# Substitutions in a minibinder against a phage tail assembly protein

The target was a phage tail assembly protein from *Sphingomonas*, possibly a single domain of it.

Target sequence: MSVKADQVENLDEELVIVFKKPIDGPGGPYSQITIREPTADEIELWDKLSGVEADKKAISVVAGIPPAVAGKIPARDFYRAARRIGAFLS

Starting binder: NLRRRLRREIRRLIRRLERLADAIENGEEGEEEYAREYDDAVFEEVEEMAEELEEEDDELDRILDILAIILMLIRYGGRKNIKRIRRLLRRLN

Modelled complex:
Amino acid sequence: MSVKADQVENLDEELVIVFKKPIDGPGGPYSQITIREPTADEIELWDKLSGVEADKKAISVVAGIPPAVAGKIPARDFYRAARRIGAFLS
Amino acid sequence: NLRRRLRREIRRLIRRLERLADAIENGEEGEEEYAREYDDAVFEEVEEMAEELEEEDDELDRILDILAIILMLIRYGGRKNIKRIRRLLRRLN
């Protein structure tokens, strides 16, 4: 049991990433995304992709945003999302 | 003091990334996965320390943005991205 759940990223919690600037795309501007644990069916959607393509697809599926929006996420936010998804799969 | 520790950790991470870039450019094999994982963990700690600061710091945010880009470029292919990695490292000096 973690005593630092509020001070350290906890895989039992969803990660909310709030963007500095809203990202334009289908469905309106996106001001944030939420990264939750993917399902096995979702993992199958990107398990044969690699590199940034895999991470983009994974973020798109898990956060429920269009691929075009996932491709516009600034590097720091994108990397944090990719790491969190990867942490669920380890 | 937190700000002082943060600057020290950032400088350490930059030096480590320069060493990793040298290794990548020279084709040196080793435990590059361990080096990348270690640097990811250090960057995560740096981000946590930055979040604990009470005041906004635009220069710090810029440094963290650049560090994140470098780490992503290494993750996706350090050899093919080495020129951009070097360029970004120079911007941190």

All structures, and every gain or loss in binding, were computed predictions that no experiment confirmed.

## 1. Position 72

Changing binder methionine 72 to phenylalanine gave a poorer predicted binder, so the starting design remained the parent sequence. Met72, in helix 3, had rested against the target's Ala75, Phe78 and Tyr79. The mutant could not be docked with confidence, perhaps because a rigid ring fitted this nonpolar patch less well than a flexible chain.

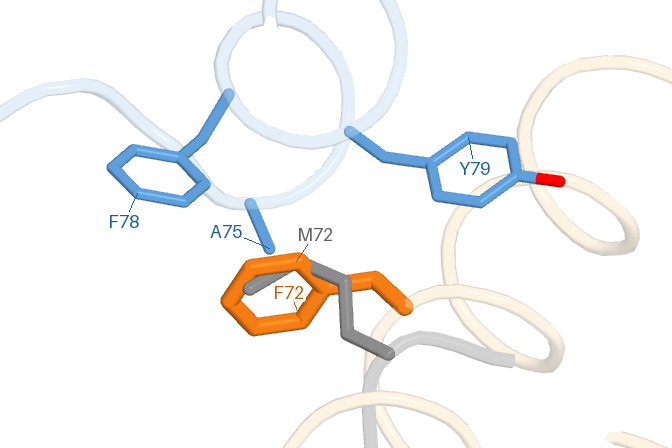
Methionine 72 to phenylalanine beside target Ala75, Phe78 and Tyr79, with the old side chain gray, the new one orange and target residues blue. Here and below, any dashes link polar atoms that lie close in one sampled model; a bond that most other predictions lack is treated as absent in the text.

## 2. Positions 40 and 72

With aspartate 40 to proline and methionine 72 to leucine, the modelled interface improved, and this mutant became the parent sequence. Leu72 covered the same hydrophobic patch as methionine. In helix 2, position 40 exchanged a hydrogen bond to target Tyr79 for packing against target Arg83. The binder also shifted, and neither substitution could be credited alone.

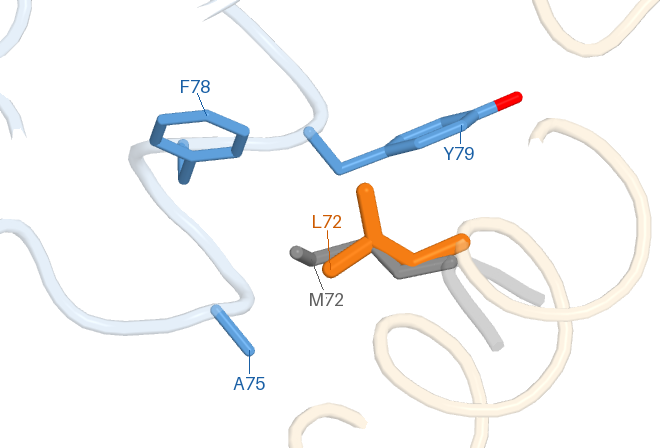
Methionine 72 to leucine, with target Ala75, Phe78 and Tyr79.

## 3. Positions 36, 41 and 72

Together, arginine 36 to lysine, alanine 41 to leucine and leucine 72 to glutamine were predicted to be strongly deleterious and were dropped. Neither Lys36 nor Leu41 steadily touched the target. Gln72 still met target Phe78 and Tyr79 but lost Ala75, and a polar amide plausibly suited that surface poorly. The binder's Glu47 also lost its salt bridge to target Arg76, while its Glu44 approached the like-charged target Glu9.

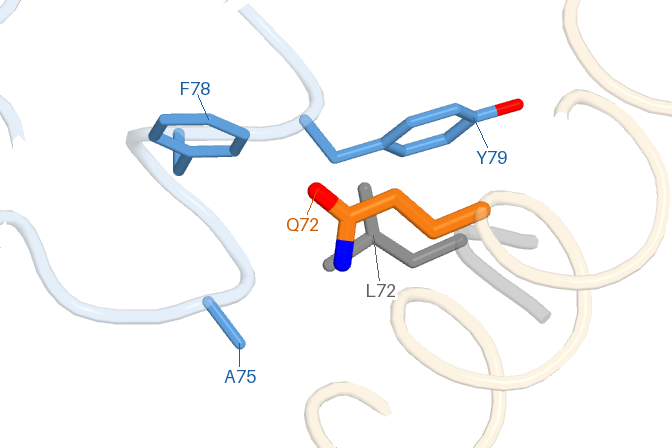
Leucine 72 to glutamine, with target Ala75, Phe78 and Tyr79.

## 4. Positions 36, 44 and 64

The mutant combining arginine 36 to glutamate, glutamate 44 to tyrosine and leucine 64 to lysine was a much poorer predicted binder and was discarded. No reliable pose emerged. In the parent sequence, Glu44 had paired with target Arg80 and Arg83, and Leu64 had lain against target Arg76. A lysine beside that arginine might have been repelled, though its effect was not isolated.

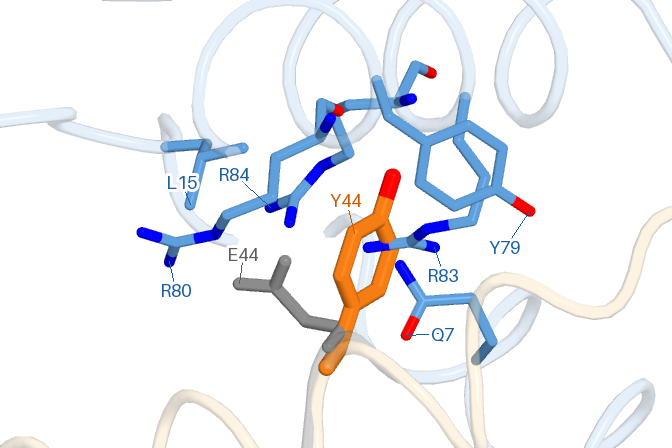
Glutamate 44 to tyrosine, overlaid on the parent sequence's pose, near target Gln7, Arg80 and Arg83.

## 5. Position 75

Substituting binder arginine 75 to tyrosine was predicted to destabilize the complex greatly, so arginine stayed. From helix 3, it had formed a salt bridge with target Asp55 and leaned on target Ala82. Tyrosine only grazed Asp55, suggesting that this site needed a long, positively charged side chain.

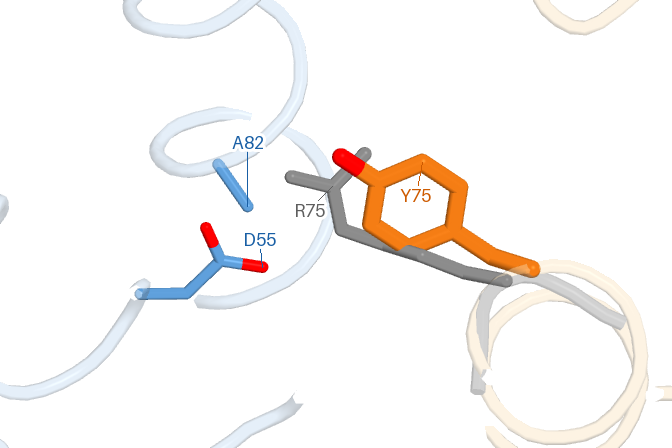
Arginine 75 to tyrosine, with target Asp55 and Ala82.

## 6. Positions 68 and 72

The modelled interface deteriorated sharply with alanine 68 to leucine and leucine 72 to serine, and neither was kept. The binding position became uncertain. Ala68 had sat against target Ala75 and Arg76, where leucine may have been too large, while a small, polar serine would probably have left the neighboring hydrophobic patch poorly covered.

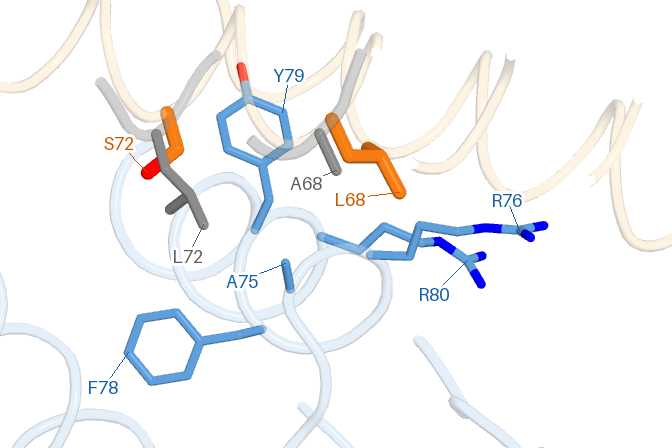
Leucine 72 to serine and alanine 68 to leucine, overlaid on the parent sequence's pose, near target Ala75, Arg76, Phe78 and Tyr79.

## 7. Position 43

Phenylalanine 43 to leucine was predicted to be neutral, leaving the parent sequence unchanged. Both side chains packed from helix 2 against target Tyr79, so an aromatic ring seemed dispensable. The binder moved and its Glu51 lost a salt bridge to target Arg80, at no evident net cost.

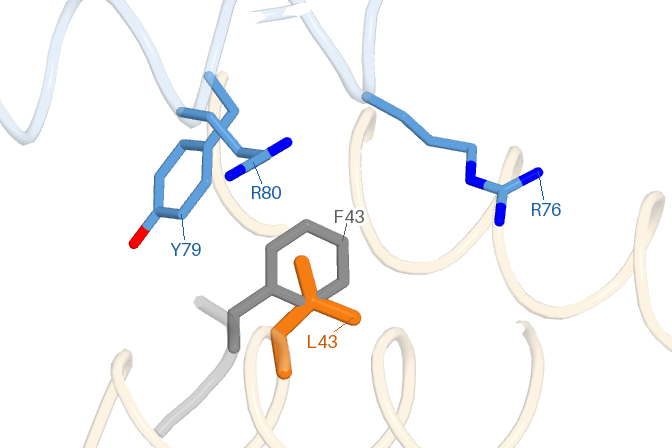
Phenylalanine 43 to leucine, with target Arg76, Tyr79 and Arg80.

## 8. Position 44

Predicted binding was about the same after glutamate 44 to proline, which was not adopted. The salt bridges to target Arg80 and Arg83 disappeared, with proline only brushing Arg83. New contacts may have compensated: binder Asp39 paired with Arg83, and binder Ala41 settled against target Val8.

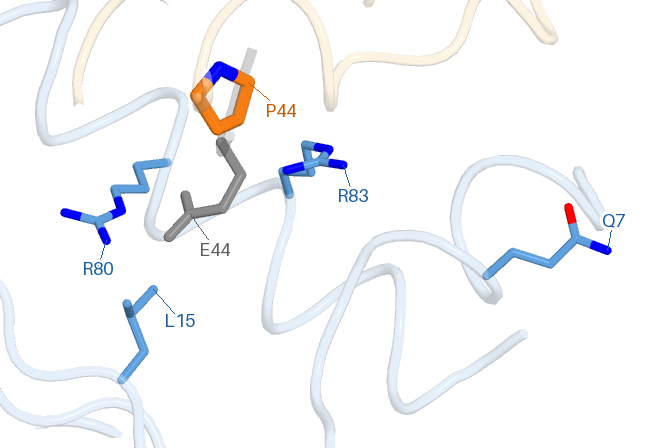
Glutamate 44 to proline, with target Gln7, Arg80 and Arg83.

## 9. Position 68

Alanine 68 to isoleucine produced a far poorer predicted binder, and alanine was retained. No trustworthy complex was obtained. Because this substitution stood alone, it supported the inference that the space against target Ala75 and Arg76 was too tight for a bulky, branched side chain.

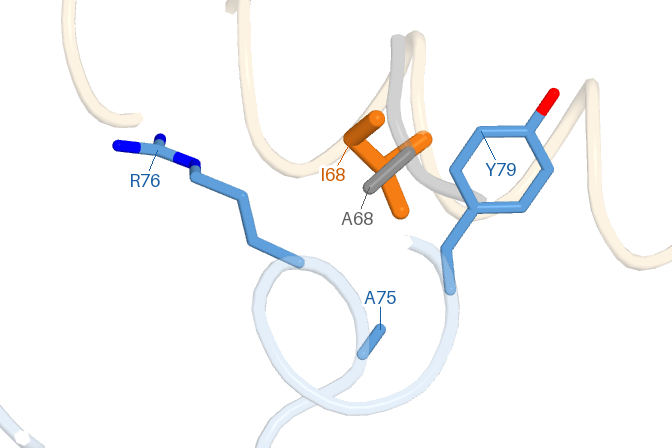
Alanine 68 to isoleucine, with target Ala75, Arg76 and Tyr79.

## 10. Positions 39, 40 and 71

Aspartate 39 to alanine, proline 40 to aspartate and leucine 71 to methionine were jointly predicted to be beneficial, and all entered the parent sequence. The restored Asp40 kept proline's packing on target Arg83, added a salt bridge to it and hydrogen-bonded to target Tyr79. Met71, like leucine, lay against Tyr79, while position 39 had no lasting contact before or after. The added polar bonds offered a plausible explanation, but the individual contributions were unresolved.

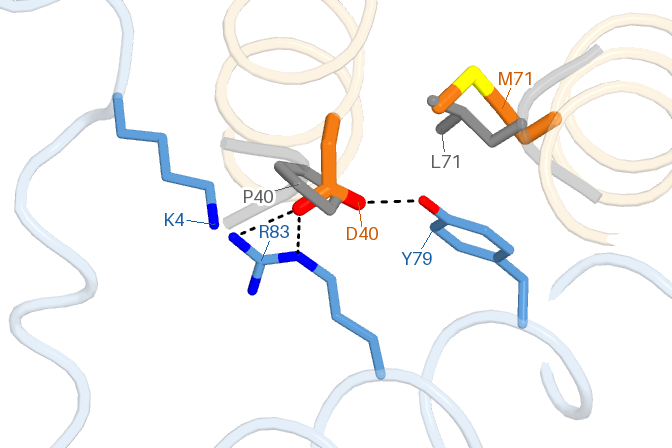
Proline 40 to aspartate and leucine 71 to methionine, with target Tyr79 and Arg83.

## 11. Position 44

Glutamate 44 to phenylalanine was predicted to stabilize the complex and was carried into the parent sequence. Glutamate had packed and formed a salt bridge with target Arg83, whereas the ring spread across target Gln7, Glu9, Arg80 and Arg83. Aromatic faces can pack well against arginines and the carbon stems of polar residues. Here that broader coverage apparently outweighed losing both the salt bridge and binder Glu47's packing on Arg80.

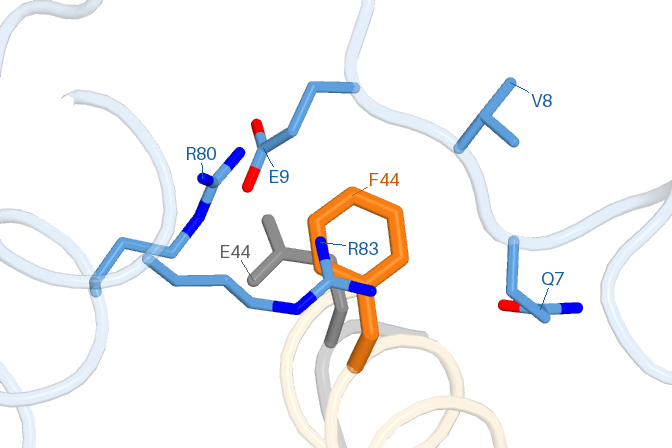
Glutamate 44 to phenylalanine, with target Gln7, Glu9, Arg80 and Arg83.

## 12. Positions 44, 45 and 69

With phenylalanine 44 to glutamate, glutamate 45 to aspartate and isoleucine 69 to valine, the modelled interface deteriorated, and the parent sequence stood. Glu44 regained its bridge to target Arg83 but gave up the ring's wider packing and sat near the negative target Glu9. The shorter Asp45 lost touch with target Gln7, while Val69, like isoleucine, scarcely reached target Ala75. The result agreed with the preference for phenylalanine in mutant 11.

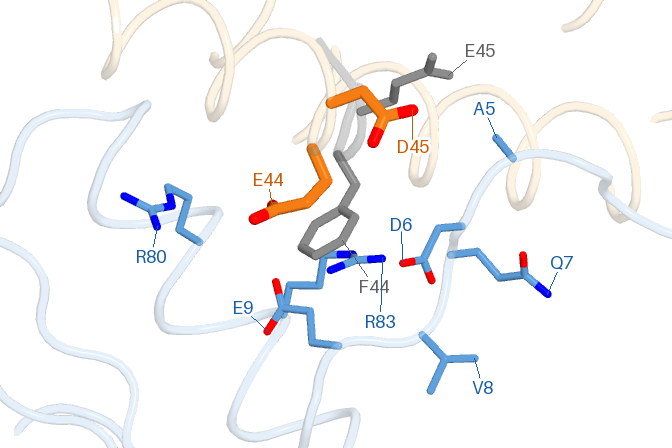
Phenylalanine 44 to glutamate and glutamate 45 to aspartate, with target Gln7, Glu9, Arg80 and Arg83.

## 13. Positions 47 and 72

Pairing glutamate 47 to phenylalanine with leucine 72 to asparagine was predicted to be highly deleterious, and both were rejected. The mutant had no dependable pose. Phenylalanine could not replace Glu47's salt bridge to target Arg76, and asparagine again put a polar group where leucine had covered target Ala75, Phe78 and Tyr79. Either could have been responsible.

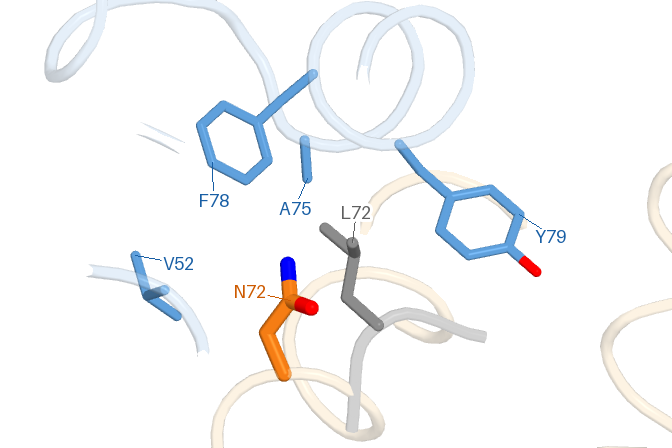
Leucine 72 to asparagine, with target Ala75, Phe78 and Tyr79.

## 14. Position 41

Alanine 41 to glutamine left predicted binding essentially unchanged and was not carried forward. Alanine had only skimmed Val3 and Gln7 in the target's N-terminal loop. Glutamine packed against Gln7, but this apparently peripheral contact added little.

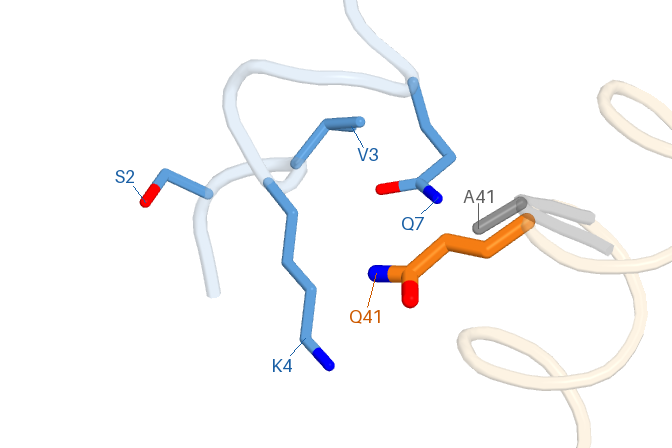
Alanine 41 to glutamine, with target Val3 and Gln7.

## 15. Positions 45, 56 and 69

Glutamate 45 to alanine, glutamate 56 to aspartate and isoleucine 69 to leucine made a poorer predicted binder, which was set aside. Leu69 made fuller contact with target Ala75, and position 56, in a binder loop, stayed clear of the target. Ala45 lost the packing on target Gln7. Mutant 12 had lost that contact too, hinting that it mattered, although neither mutant tested it alone.

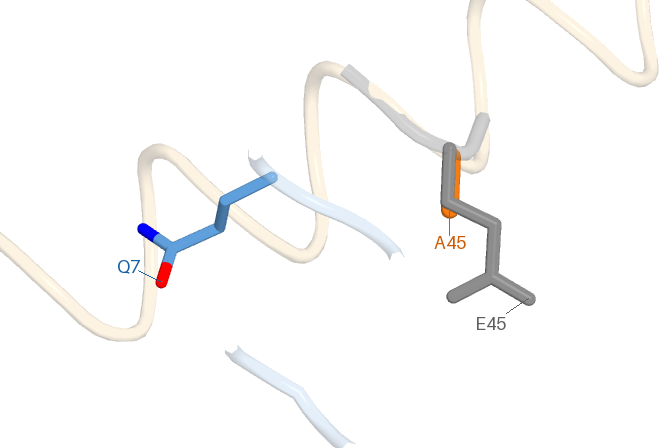
Glutamate 45 to alanine, with target Gln7.

## 16. Position 40

Aspartate 40 to glutamate was predicted to destabilize the complex severely, so aspartate remained. Glutamate preserved the hydrogen bond to target Tyr79 and the salt bridge to target Arg83, and even added packing on Tyr79. However, the binder shifted: its Phe43 moved from Tyr79 to target Arg76, and its Glu47 lost the bridge to that arginine. One extra methylene seemed enough to push the helix out of register.

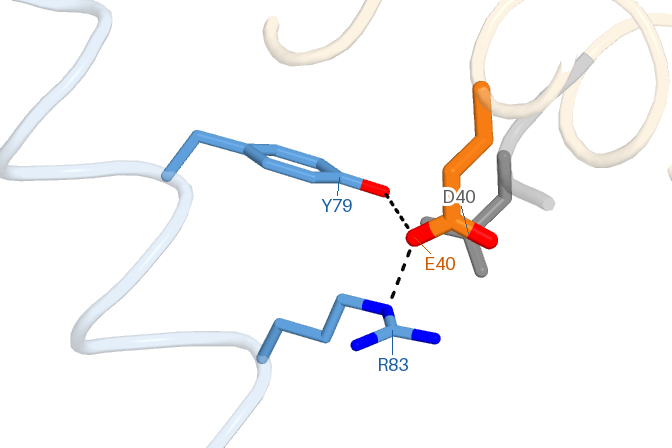
Aspartate 40 to glutamate, with target Tyr79 and Arg83.

## 17. Positions 65 and 76

On combining aspartate 65 to glutamate with tyrosine 76 to histidine, the modelled interface deteriorated markedly, and the parent sequence was retained. His76 kept tyrosine's contacts with target Gly51 and Val52 and its hydrogen bond to target Asp55, but no longer packed against Asp55. Position 65 went from brushing target Arg76 to resting on target Ala75, and binder Glu47 gained packing on Arg76. These modest changes did not readily explain so large a decline.

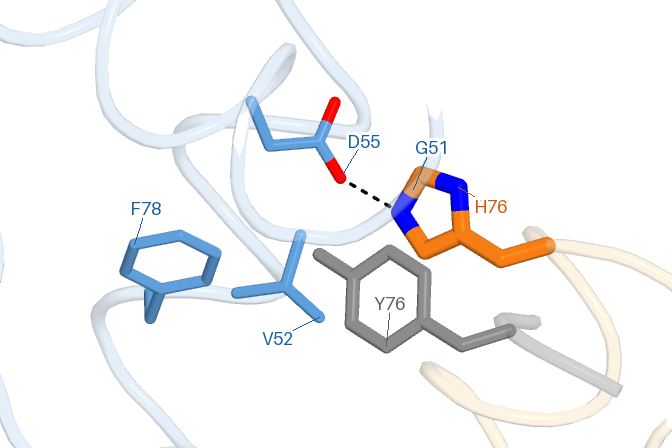
Tyrosine 76 to histidine, with target Gly51, Val52 and Asp55.

## 18. Positions 40 and 68

The mutant carrying aspartate 40 to asparagine and alanine 68 to valine was a much poorer predicted binder and was not kept. The uncharged Asn40 still hydrogen-bonded to target Tyr79 but lost target Arg83. Val68 touched target Ala75 and Arg76, as alanine had, yet the pose shifted. Despite new contacts elsewhere, binder Glu47 and Leu64 let go of Arg76, and binder Leu72 left target Phe78. Lost charge, added bulk or both may have contributed.

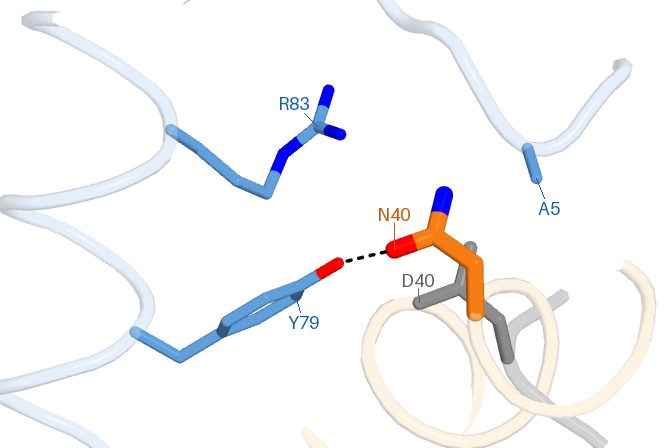
Aspartate 40 to asparagine, with the parent sequence overlaid on the new pose, near target Tyr79 and Arg83.

## What the predictions favored

The best design was mutant 11, a far better predicted binder than the start, with a confidently modelled interface. It carried aspartate 39 to alanine, glutamate 44 to phenylalanine, leucine 71 to methionine and methionine 72 to leucine.

Final binder: NLRRRLRREIRRLIRRLERLADAIENGEEGEEEYAREYADAVFFEVEEMAEELEEEDDELDRILDILAIIMLLIRYGGRKNIKRIRRLLRRLN

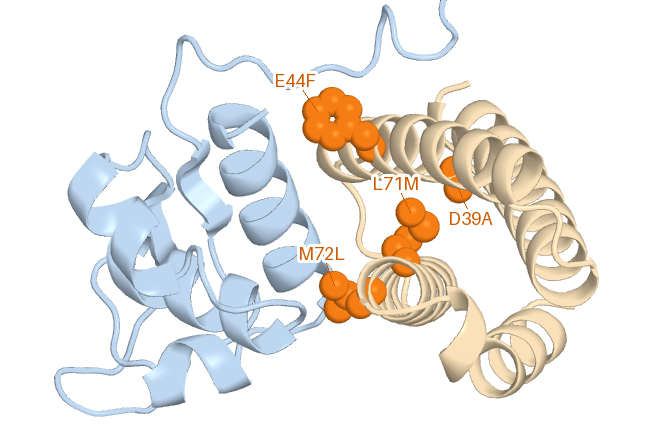
The whole final complex, with the target pale blue, the binder pale orange and side chains that differ from the start as orange spheres.

The predictions favored close nonpolar packing along the target helix spanning Ala75 to Arg83. On binder helix 3, that meant a small alanine at 68, an aliphatic leucine at 72, and methionine or leucine at 71 against target Tyr79. On helix 2, phenylalanine or leucine served at 43, and phenylalanine at 44 gave the only predicted gain traced to a single substitution.

Complementary charges surrounded this core. Binder Asp40 paired with target Arg83, and binder Arg75 with target Asp55, which also accepted a hydrogen bond from binder Tyr76. Target Arg76 was held by the binder's acidic Glu47 and Asp61 and nonpolar Leu64, with Asp61 also reaching target Lys20. Binder Glu45 may have helped by packing on target Gln7.

Single substitutions argued against bulk at 68, an aromatic ring at 72, a longer acid at 40 and trading the positive charge at 75 for tyrosine. Polar residues at 72 also looked best avoided, although they appeared only alongside other substitutions.